Questions and answers on an antibody Fv against a ribosomal protein

Target, small ribosomal subunit protein bS6 from the Bacteroidota/Chlorobiota group; residues named without a prefix are its own: MIHTRIYESVIILNATLEDVQIDAEVEKIKDFLQKNGAEVRAVEKWGRRRLAYAIKKKNNGFYVLYEFKAPGDVIAKLERQYHLNENIIRFLTIELDKKALKAKEVGHKMPGSEPPQQPAAAPAADAKGGTK
Starting design, an antibody Fv with heavy (H:) and light (L:) chains, each numbered sequentially: VH: QVQLQQSDAELVKPGASVKISCKASGYDLTLPRNHWVKQKPEQGLEWIGYINVRYMYTKYNEKFKGKATLTADKSSSTAYMQLNSLTSEDSAVYFCKMRRLHYWGQGTTLTVSS VL: DIVMTQSQKFMSTSLGNRVSVTCKASQNINNFLAWFQQKPGQSPKTLIYSASNRVSGVPDRFTGSGSGTDFTLTINNVQSEDLAEYFCQQDLNFRLTFGGGTKLEIK

Here is the predicted structure of the unmutated complex.
């Protein structure tokens, strides 16, 4: 019996990619999910954020969130695609078990959960989350 | 059993600030999104924004940028919304809610009165 | 923003009747629609999620239907405790917008 579950998968892309390149990477993952039978419920670009510590000599990353419903075997395929992609520097996939009301981590740990940093410029902007 | 318990009603003067809390029990606050919603008496509902506590990412309705600030404390399983520079237009009932788990807090009534 | 329209602001019916509350989205939202009930002085209670899935504990006389842009909440065998306001809500891309509500009165 194939049992579908709801997943949240966050990736961190190399922040030095141009916006067009970022959009192409985002769409590539969405297409992969759809081609493998996932129902993609949301794709959310969170923007460039400072990492709590360097990953692969990078201090910034571009965060993208995917929420989708899929059979569990899709996760292994998805994370294999992540590992093979040089532009993805980190990822974390969690299973959202609505009956247990708990999240189950299914991938690599993410760097810190610190709030988004304000721009390095003067404090002209109010507290805007996800600006970068 | 999942429960979202909000802080008590507030009566405040114009220009003040207030911080409304939403304590989650029976539920992992780091599940994807904790939303905040405004309901004025005999009016519709307005989405204020959400916080993803796992990543400390916030998204706001443009109308509420500068008015509302969403935060959370993972250790106490509590989400917060601060409202600044209060006016009578901020008088409303404010709800926290869980999109995925279909739960609403009981609401917090804010009255801004001179 | 995705505008959610409930064209019927008030409905009046009798016990045991069947009523339908409609909701229209300004663009395709697939099945990312919820229905909730709010009784006077109370917090909202979600009835239906994903357009047609009943939340555990909600009576089976509440059914949701539709997809895309046109959605319906049907209440069969209306009971006195169904006196409430009913709202639709969409959550495509995690930005919530709400219908204006439909108040159901029971004669």
């Amino acid at each position: 019996m194939i049992h579908t579950r709801i997943y949240e998968s966050v990736i961190i892309l190399n922040a030095t990619l141009e916006d067009v390149q970022i959009d192409a990477e985002v769409e590539k993952i969405k297409d992969f999910l759809q081609k493998n039978g996932a129902e993609v419920r949301a794709v959310e670009k969170w923007g460039r954020r400072r990492l709590a510590y360097a990953i692969k000599k990078k201090n910034n990353g571009f965060y993208v969130l995917y929420e989708f419903k899929a059979p569990g075997d899709v996760i292994a395929k998805l994370e294999r695609q992540y590992h093979l992609n040089e532009n993805i520097i980190r990822f974390l996939t969690i299973e959202l078990d609505k009956k247990a009301l708990k999240a189950k981590e299914v991938g690599h740990k993410m760097p810190g959960s610190e709030p988004p940093q304000q721009p390095a410029a003067a404090p002209a902007a109010d507290a805007k989350g996800g600006t970068k | 059993q999942v429960q979202l318990q909000q802080s008590d009603a507030e009566l405040v003067k114009p220009g003040a600030s207030v911080k409304i809390s939403c304590k989650a029990s029976g539920y992992d606050l780091t599940l994807p999104r904790n939303h905040w919603v405004k309901q004025k008496p005999e009016q519709g509902l307005e989405w204020i924004g959400y916080i993803n506590v796992r990543y400390m990412y916030t998204k706001y309705n443009e109308k509420f940028k500068g008015k509302a600030t969403l935060t959370a404390d993972k250790s106490s399983s509590t989400a917060y919304m601060q409202l600044n520079s209060l006016t009578s237009e901020d008088s409303a009932v404010y709800f926290c809610k869980m999109r995925r788990l279909h739960y609403w807090g009981q609401g917090t009534t804010l009255t801004v009165s001179s | 923003d995705i505008v959610m329209t409930q064209s019927q602001k008030f409905m009046s019916t009798s016990l045991g009747n069947r009523v339908s509350v409609t909701c229209k989205a300004s663009q395709n939202i697939n099945n990312f629609l919820a229905w909730f009930q709010q009784k006077p002085g109370q917090s909202p209670k979600t009835l239906i999620y994903s357009a047609s899935n009943r939340v555990s504990g909600v009576p089976d006389r509440f059914t949701g239907s539709g997809s895309g842009t046109d959605f319906t909440l049907t209440i069969n065998n209306v009971q006195s405790e169904d006196l409430a306001e009913y709202f639709c809500q969409q959550d495509l891309n995690f930005r919530l917008t709400f219908g204006g509500g439909t108040k159901l009165e029971i004669k």

All structures and binding changes here are computed by a model that scores predicted interfaces, not measured, and whether any design really binds is unknown.

1. Is H:L31K + H:R100H, made on the starting design, likely to be harmful to binding? No, the pair is predicted to be beneficial, and it becomes the current lead. In the first heavy-chain loop, H:Leu31 lies against the target's Leu101, Lys102 and Ala103; H:Lys31 instead hydrogen-bonds to the backbone of Glu95 and rests on Leu96. In the third loop, H:Arg100 forms a salt bridge with Glu67 but sits close to Arg41, a like charge. H:His100 keeps Glu67 through a hydrogen bond and still touches Leu96. Easing that repulsion may help, though the pose shifts and the two replacements are not separated.

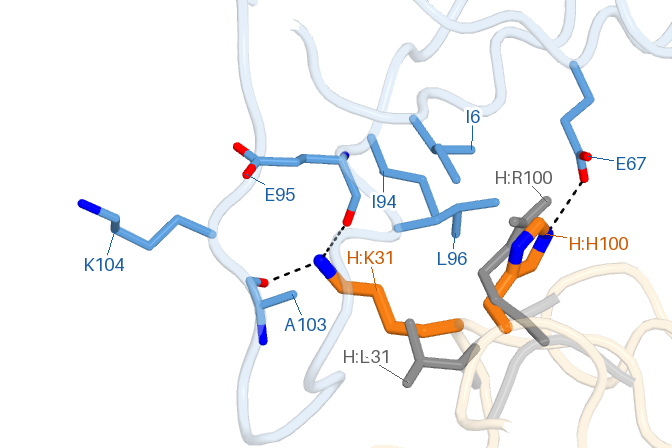
Close-up of H:L31K and H:R100H, with the old side chains in gray, the new ones in orange and target residues including Glu67, Glu95 and Leu96 in blue. Here and below, any dashes link polar atoms that lie close in one sampled model; the text goes by what most predictions agree on, which may be fewer bonds.

2. When you have a moment, I would like to know how the H:Y27D + H:Y55L candidate compares with the current lead in its affinity for the target. It is predicted to fall far short, so the lead stays. H:Tyr27 only grazes Ala100, whereas H:Tyr55, in the second heavy-chain loop, lies against Val10 and Trp46. Neither new side chain is placed reliably by the model. Leucine is greasy but has no aromatic ring to set against Trp46, which may contribute; the share owed to H:Y27D is unknown.

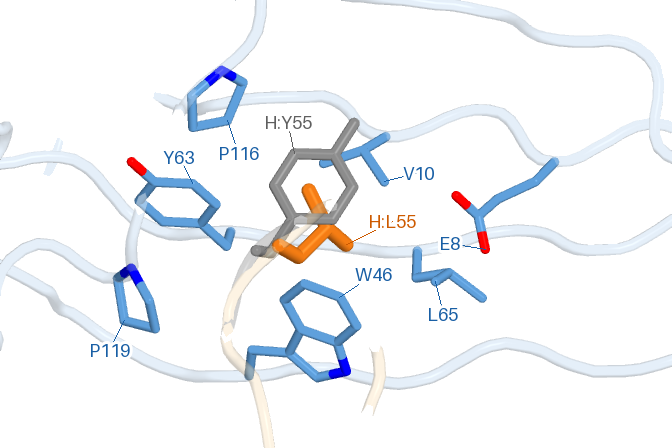
Close-up of H:Y55L, the variant laid onto the earlier design's pose, with target residues including Val10, Trp46 and Tyr63.

3. Does H:Y27D + H:R33L + L:F94L improve binding to the target? No, the model expects it to make binding much worse, and the lead is unchanged. H:Arg33 has salt bridges to Glu8 and Glu67 and lies along Leu65. L:Phe94, in the third light-chain loop, covers Ala42, Glu44, Leu65 and Glu67. H:Tyr27 contributes only a light touch on Ala100. The new contacts cannot be read with any certainty. The candidate gives up a charge and two aromatic rings at once, so the loss cannot be pinned on any one replacement.

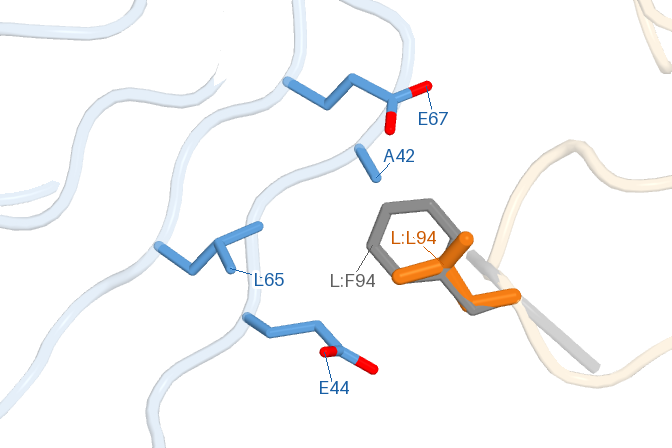
Close-up of L:F94L, the variant laid onto the earlier design's pose, with the target's Ala42, Glu44, Leu65 and Glu67.

4. Can the H:Y57F candidate out-bind the current lead? No, it is predicted to tie, so it is not carried forward. H:Tyr57 sits in the second heavy-chain loop against Trp46, and H:Phe57 keeps that contact while adding Arg49. As the pose shifts, H:Leu101 meets the target's Leu101 and L:Asn93 hydrogen-bonds to the backbone of Val43, but H:Lys31 loses its hydrogen bond to the backbone of Glu95. These gains and losses may roughly cancel.

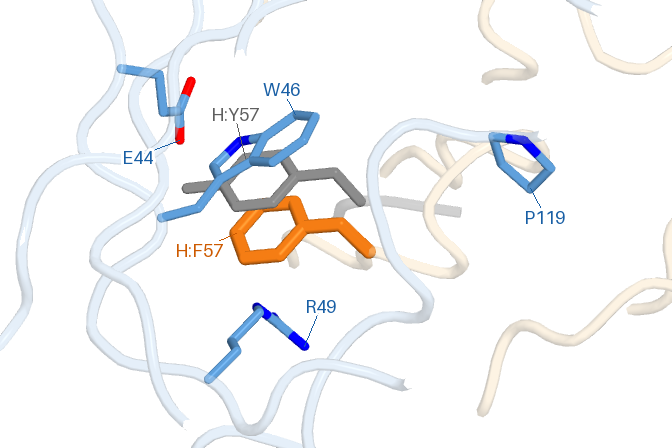
Close-up of H:Y57F, with the target's Glu44, Trp46, Arg49 and Pro119.

5. Is H:Y55K + L:F94Y likely to be harmful to binding? Yes, severely so by the model's estimate, and the lead stays in place. H:Tyr55 rests on Val10 and Trp46, and L:Phe94 on Ala42, Glu44, Leu65 and Glu67. No trustworthy position emerges for either replacement. Lysine swaps an aromatic ring for a flexible charged chain, a doubtful match for Val10 and Trp46. L:Tyr94 keeps a ring and adds only a hydroxyl, but its part in the loss is not isolated.

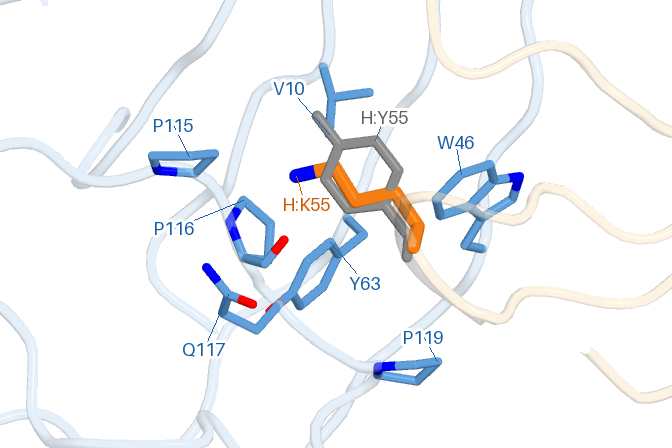
Close-up of H:Y55K, the variant laid onto the earlier design's pose, with target residues including Val10, Trp46 and Tyr63.

6. When you have a moment, I would like to know how the H:R33V candidate compares with the current lead in its affinity for the target. It is predicted to outperform it, and becomes the new lead. H:Arg33 has salt bridges to Glu8 and Glu67 and touches Leu65, while H:Val33 has no lasting contact at all. Around it, H:Tyr50 gains a hydrogen bond to Trp46 and H:Arg99 settles against Glu67. Perhaps the smaller, uncharged side chain lets its neighbors make better use of the site. Visible salt bridges, then, do not guarantee that a residue is the best choice.

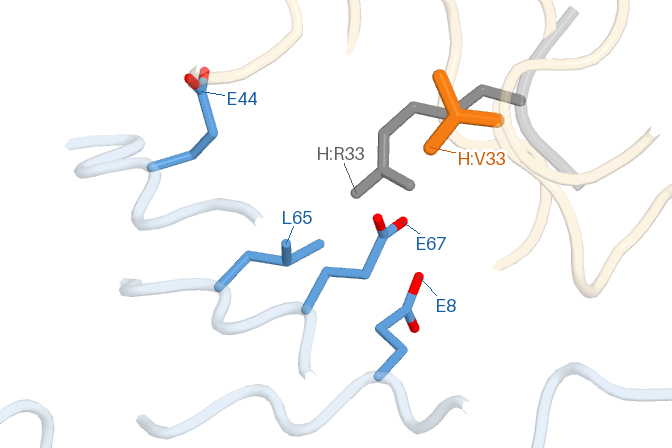
Close-up of H:R33V, with the target's Glu8, Glu44, Leu65 and Glu67.

7. Does L:F32Y improve binding to the target? No, it is predicted to make binding far worse, and the lead is kept. L:Phe32, in the first light-chain loop, lies against Arg41. L:Tyr32 hydrogen-bonds to Glu27 and touches Lys30 and Val43, because the whole binder is modelled in a different pose. The loss may therefore reflect the move to another patch more than the added hydroxyl itself.

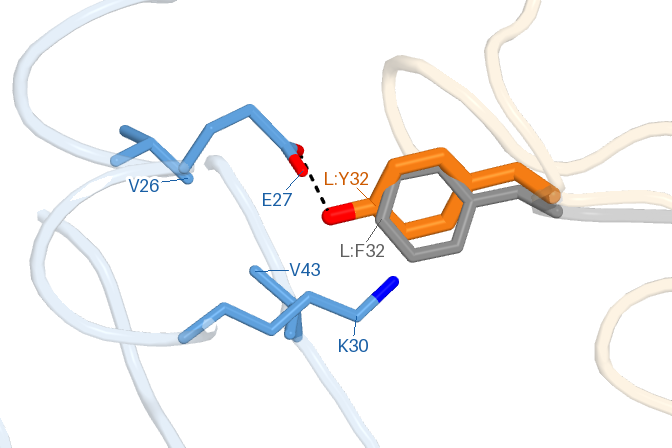
Close-up of L:F32Y, the old binder laid onto the new pose, with the target's Val26, Glu27, Lys30 and Val43.

8. Can the H:Y55N + L:D91H candidate out-bind the current lead? No, it falls far short in the prediction, and the lead does not change. H:Tyr55 covers Val10, Trp46 and Ala121; L:Asp91, in the third light-chain loop, has only a faint contact with Arg41. The model gives no dependable picture of the new contacts. Asparagine is small and polar, a poor substitute for a ring beside Trp46, while L:D91H also removes a negative charge near Arg41. Either could matter, and they are not tested apart here.

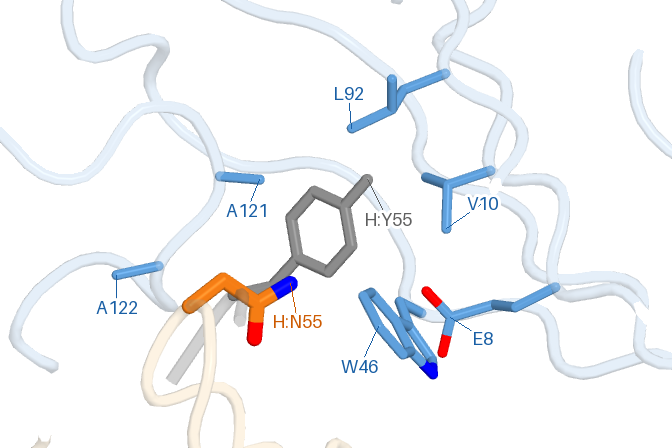
Close-up of H:Y55N, the variant laid onto the earlier design's pose, with target residues including Val10, Trp46 and Ala121.

9. Is L:F32Y + L:D91E likely to be harmful to binding? Yes, it is predicted to be worse than the current lead, which remains. L:Phe32 rests on Arg41; L:Tyr32 keeps that contact and adds a hydrogen bond to Glu39. L:Glu91 retains the charge of L:Asp91 and the same faint touch on Arg41. The light-chain contacts look richer, so they do not explain the result. The pose shifts and H:Lys31 leaves Leu96, which may cost something.

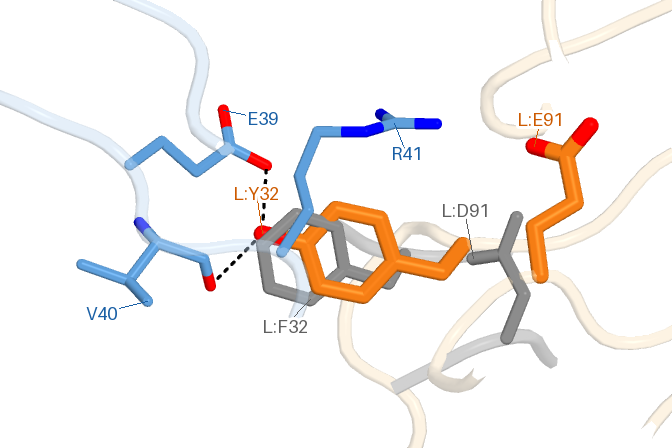
Close-up of L:F32Y and L:D91E, with the target's Glu39, Val40 and Arg41.

10. When you have a moment, I would like to know how the H:N52L + L:F94L candidate compares with the current lead in its affinity for the target. It is predicted to fall a long way short, and the lead stands. H:Asn52, in the second heavy-chain loop, hydrogen-bonds to Glu8 and touches Trp46. L:Phe94 spans Ala42, Glu44, Leu65 and Glu67. Where the two leucines settle is unclear. A leucine side chain cannot hydrogen-bond to Glu8, a likely cost, but the loss of the ring at L:94 comes with it.

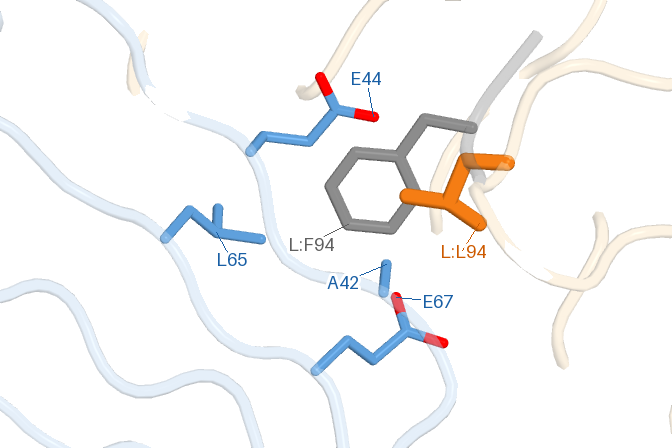
Close-up of L:F94L, with the target's Ala42, Glu44, Leu65 and Glu67.

11. Does L:F94W improve binding to the target? No, the model expects it to make binding worse, and the lead is retained. L:Trp94 keeps all the contacts of L:Phe94 with Ala42, Glu44, Leu65 and Glu67, then adds Trp46 and a hydrogen bond to Glu67. On contacts alone this looks like a gain, so they do not account for the loss. The extra bulk may simply fit less well, a reminder that more contacts need not mean stronger predicted binding.

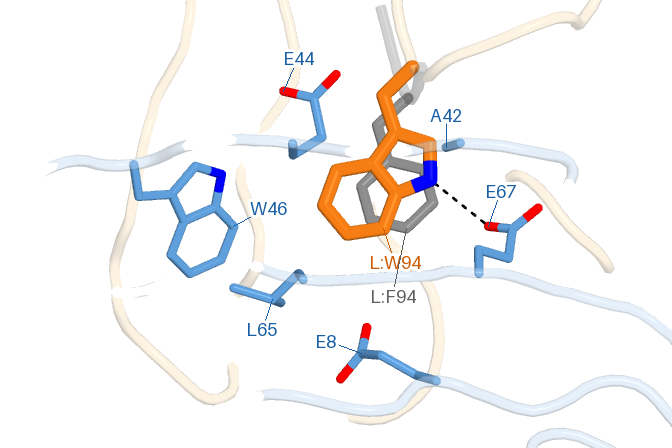
Close-up of L:F94W, with target residues including Ala42, Glu44, Trp46 and Glu67.

12. Can the H:Y57F candidate out-bind the current lead, now that H:Val33 is in place? Yes, it is predicted to, and it becomes the new lead. H:Tyr57 touches Trp46; H:Phe57 reaches Trp46, Arg49 and Tyr63. L:Leu92 also gains contact with Arg41, though H:Lys31 leaves Leu96. Dropping a hydroxyl with no recorded hydrogen bond in favor of a purely nonpolar ring may suit this aromatic patch. The same replacement only ties before H:R33V, so its value seems to depend on its surroundings.

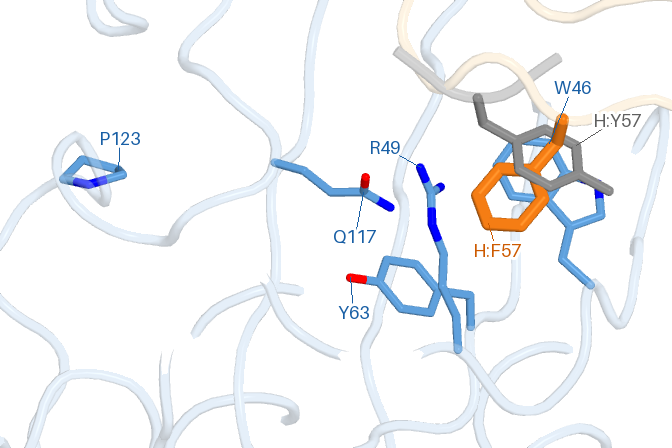
Close-up of H:Y57F, with target residues including Trp46, Arg49 and Tyr63.

13. Is H:D28N + H:R54L + L:N93F likely to be harmful to binding? Yes, strongly so in the prediction, and the lead holds. H:Arg54 lies against Glu114, whereas H:Leu54 merely brushes Glu8 and Ile94. Position H:28 has no lasting contact before or after, and L:93 stays at the margin near Arg41. The pose shifts, H:Pro32 gains Leu96, and H:Tyr50 loses its hydrogen bond to Glu44. Losing a positive charge beside Glu114 may hurt, but three replacements share the result.

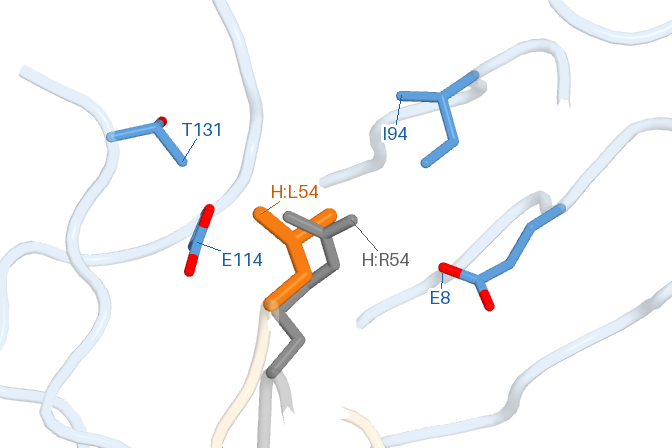
Close-up of H:R54L, with the target's Glu8, Ile94, Glu114 and Thr131.

14. When you have a moment, I would like to know how the H:Y50N + H:R99Y candidate compares with the current lead in its affinity for the target. It falls far short in the prediction, so nothing changes. H:Tyr50 hydrogen-bonds to Glu44 and Trp46. H:Arg99, in the third heavy-chain loop, forms a salt bridge with Glu67 despite lying near Arg41. The replacements have no reliable modelled placement. Tyrosine lacks the positive charge that pairs with Glu67, a plausible cost, though H:Y50N may be just as much to blame.

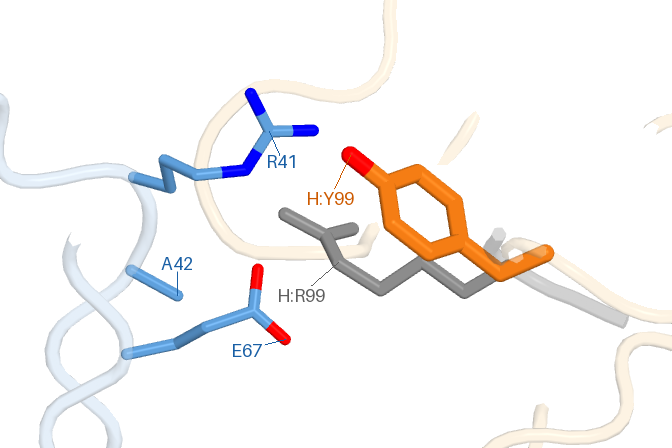
Close-up of H:R99Y, the variant laid onto the earlier design's pose, with the target's Arg41, Ala42 and Glu67.

15. Does H:Y50G + H:F57L improve binding to the target? No, it is predicted to make binding much worse, and the lead is kept. H:Gly50 has no side chain to hydrogen-bond to Glu44 and Trp46, and only skims Trp46. H:Leu57 still touches Trp46, Arg49 and Tyr63. The pose shifts: H:Tyr55 leaves Trp46 for Glu8 and Leu65, and H:Asn52 loses its hydrogen bond to Glu8. The emptied position H:50 may be behind much of this, but H:F57L is not tested alone.

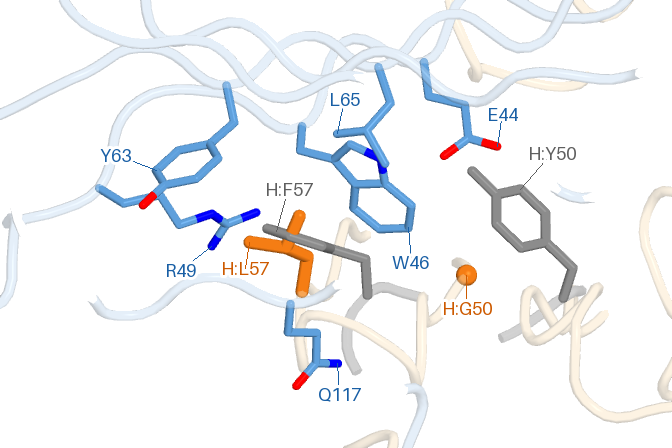
Close-up of H:Y50G and H:F57L, with target residues including Glu44, Trp46, Arg49 and Tyr63.

16. Can the H:Y55N + H:F57Y candidate out-bind the current lead? No, it is predicted to fall far behind, and the lead remains. H:Tyr55 rests on Val10 and Trp46, and its backbone hydrogen-bonds to Arg49; H:Phe57 touches Trp46, Arg49 and Tyr63. The new arrangement is not modelled dependably. H:F57Y merely restores the earlier tyrosine, which trails phenylalanine less severely, so trading the ring at H:55 for a small polar group probably accounts for a good part of the drop.

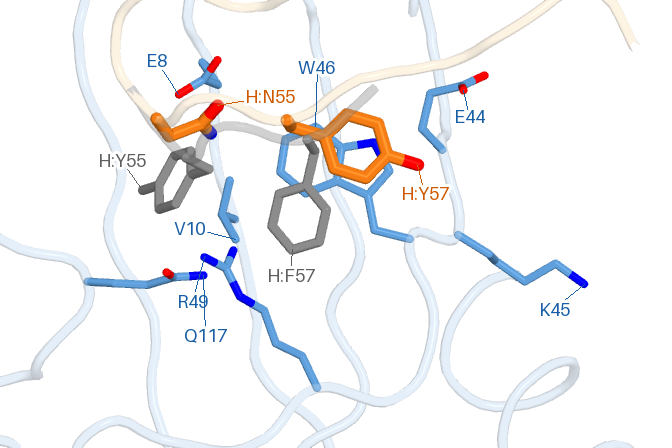
Close-up of H:Y55N and H:F57Y, the variant laid onto the earlier design's pose, with target residues including Val10, Trp46 and Arg49.

17. Is H:L29F + L:N31K + L:F32Y likely to be harmful to binding? No, it is predicted to be beneficial, and it becomes the new lead. L:Asn31 only skims Glu39, while L:Lys31 forms a salt bridge with it, albeit near the like-charged Lys69. L:Tyr32 keeps the contacts of L:Phe32 with Glu39 and Arg41 and adds a hydrogen bond to Glu39. The pose shifts, and L:Asn30 hydrogen-bonds to Glu39 too. H:29 has no lasting contact either way. Pairing a positive charge with Glu39 is a likely help, but the three replacements are not separated.

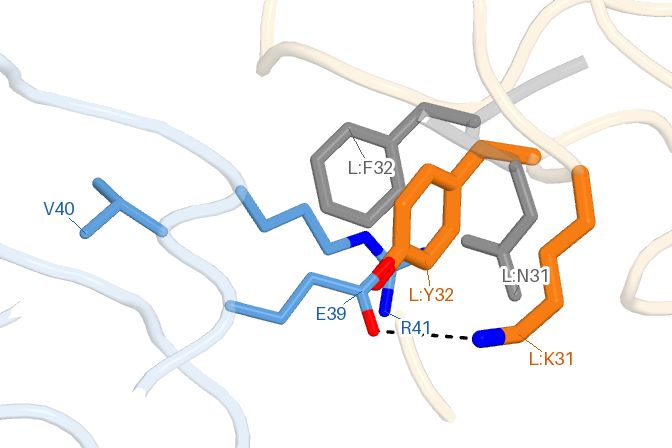
Close-up of L:N31K and L:F32Y, with the target's Glu39, Val40 and Arg41.

Which design is best overall? It is the last lead, with H:L29F, H:L31K, H:R33V, H:Y57F, H:R100H, L:N31K and L:F32Y, and it is predicted to bind far better than the start.
Best design: VH: QVQLQQSDAELVKPGASVKISCKASGYDFTKPVNHWVKQKPEQGLEWIGYINVRYMFTKYNEKFKGKATLTADKSSSTAYMQLNSLTSEDSAVYFCKMRHLHYWGQGTTLTVSS VL: DIVMTQSQKFMSTSLGNRVSVTCKASQNINKYLAWFQQKPGQSPKTLIYSASNRVSGVPDRFTGSGSGTDFTLTINNVQSEDLAEYFCQQDLNFRLTFGGGTKLEIK

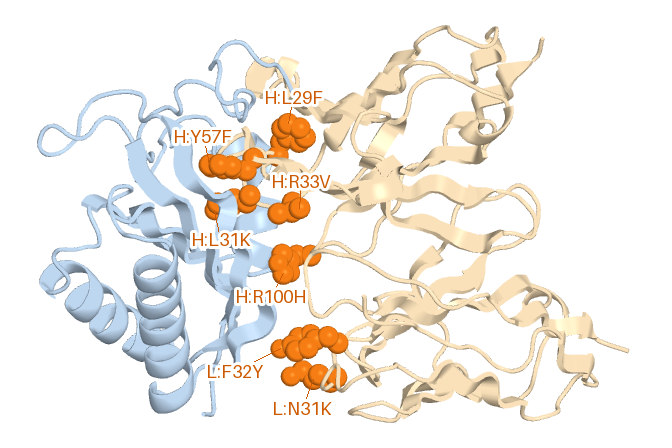
The whole final complex, with the target in pale blue, the binder in pale orange and the side chains that differ from the start as orange spheres.

What does this target want from a binder? The predictions favor aromatic side chains around Trp46. H:Tyr55 covers Val10 and Trp46, and every candidate replacing it with leucine, lysine or asparagine falls far behind, though always with a partner change. At H:57, phenylalanine is level with or better than tyrosine, depending on the background. H:Tyr50 is best kept for its hydrogen bonds to Glu44 and Trp46, and H:Asn52 for its bond to Glu8; their replacements fail only in combinations, so the evidence is suggestive.

The target's acidic residues favor well-placed partners. H:Arg99 and H:His100 engage Glu67, H:Lys59 pairs with Glu44 but is never varied, and L:Asn30, L:Lys31 and L:Tyr32 gather around Glu39. Charge is not always welcome, since valine beats arginine at H:33. L:Tyr32 also depends on context: it loses alone and with L:D91E, yet belongs to a winning trio.

At L:94, phenylalanine is the safest choice. Tryptophan alone is worse despite added contacts, and leucine and tyrosine appear only in much weaker combinations. L:Asp91, which pairs with Arg41 in the final model, is also best left alone. Above all, the predictions advise against stripping rings from the Trp46 patch, and against judging a replacement by its number of contacts.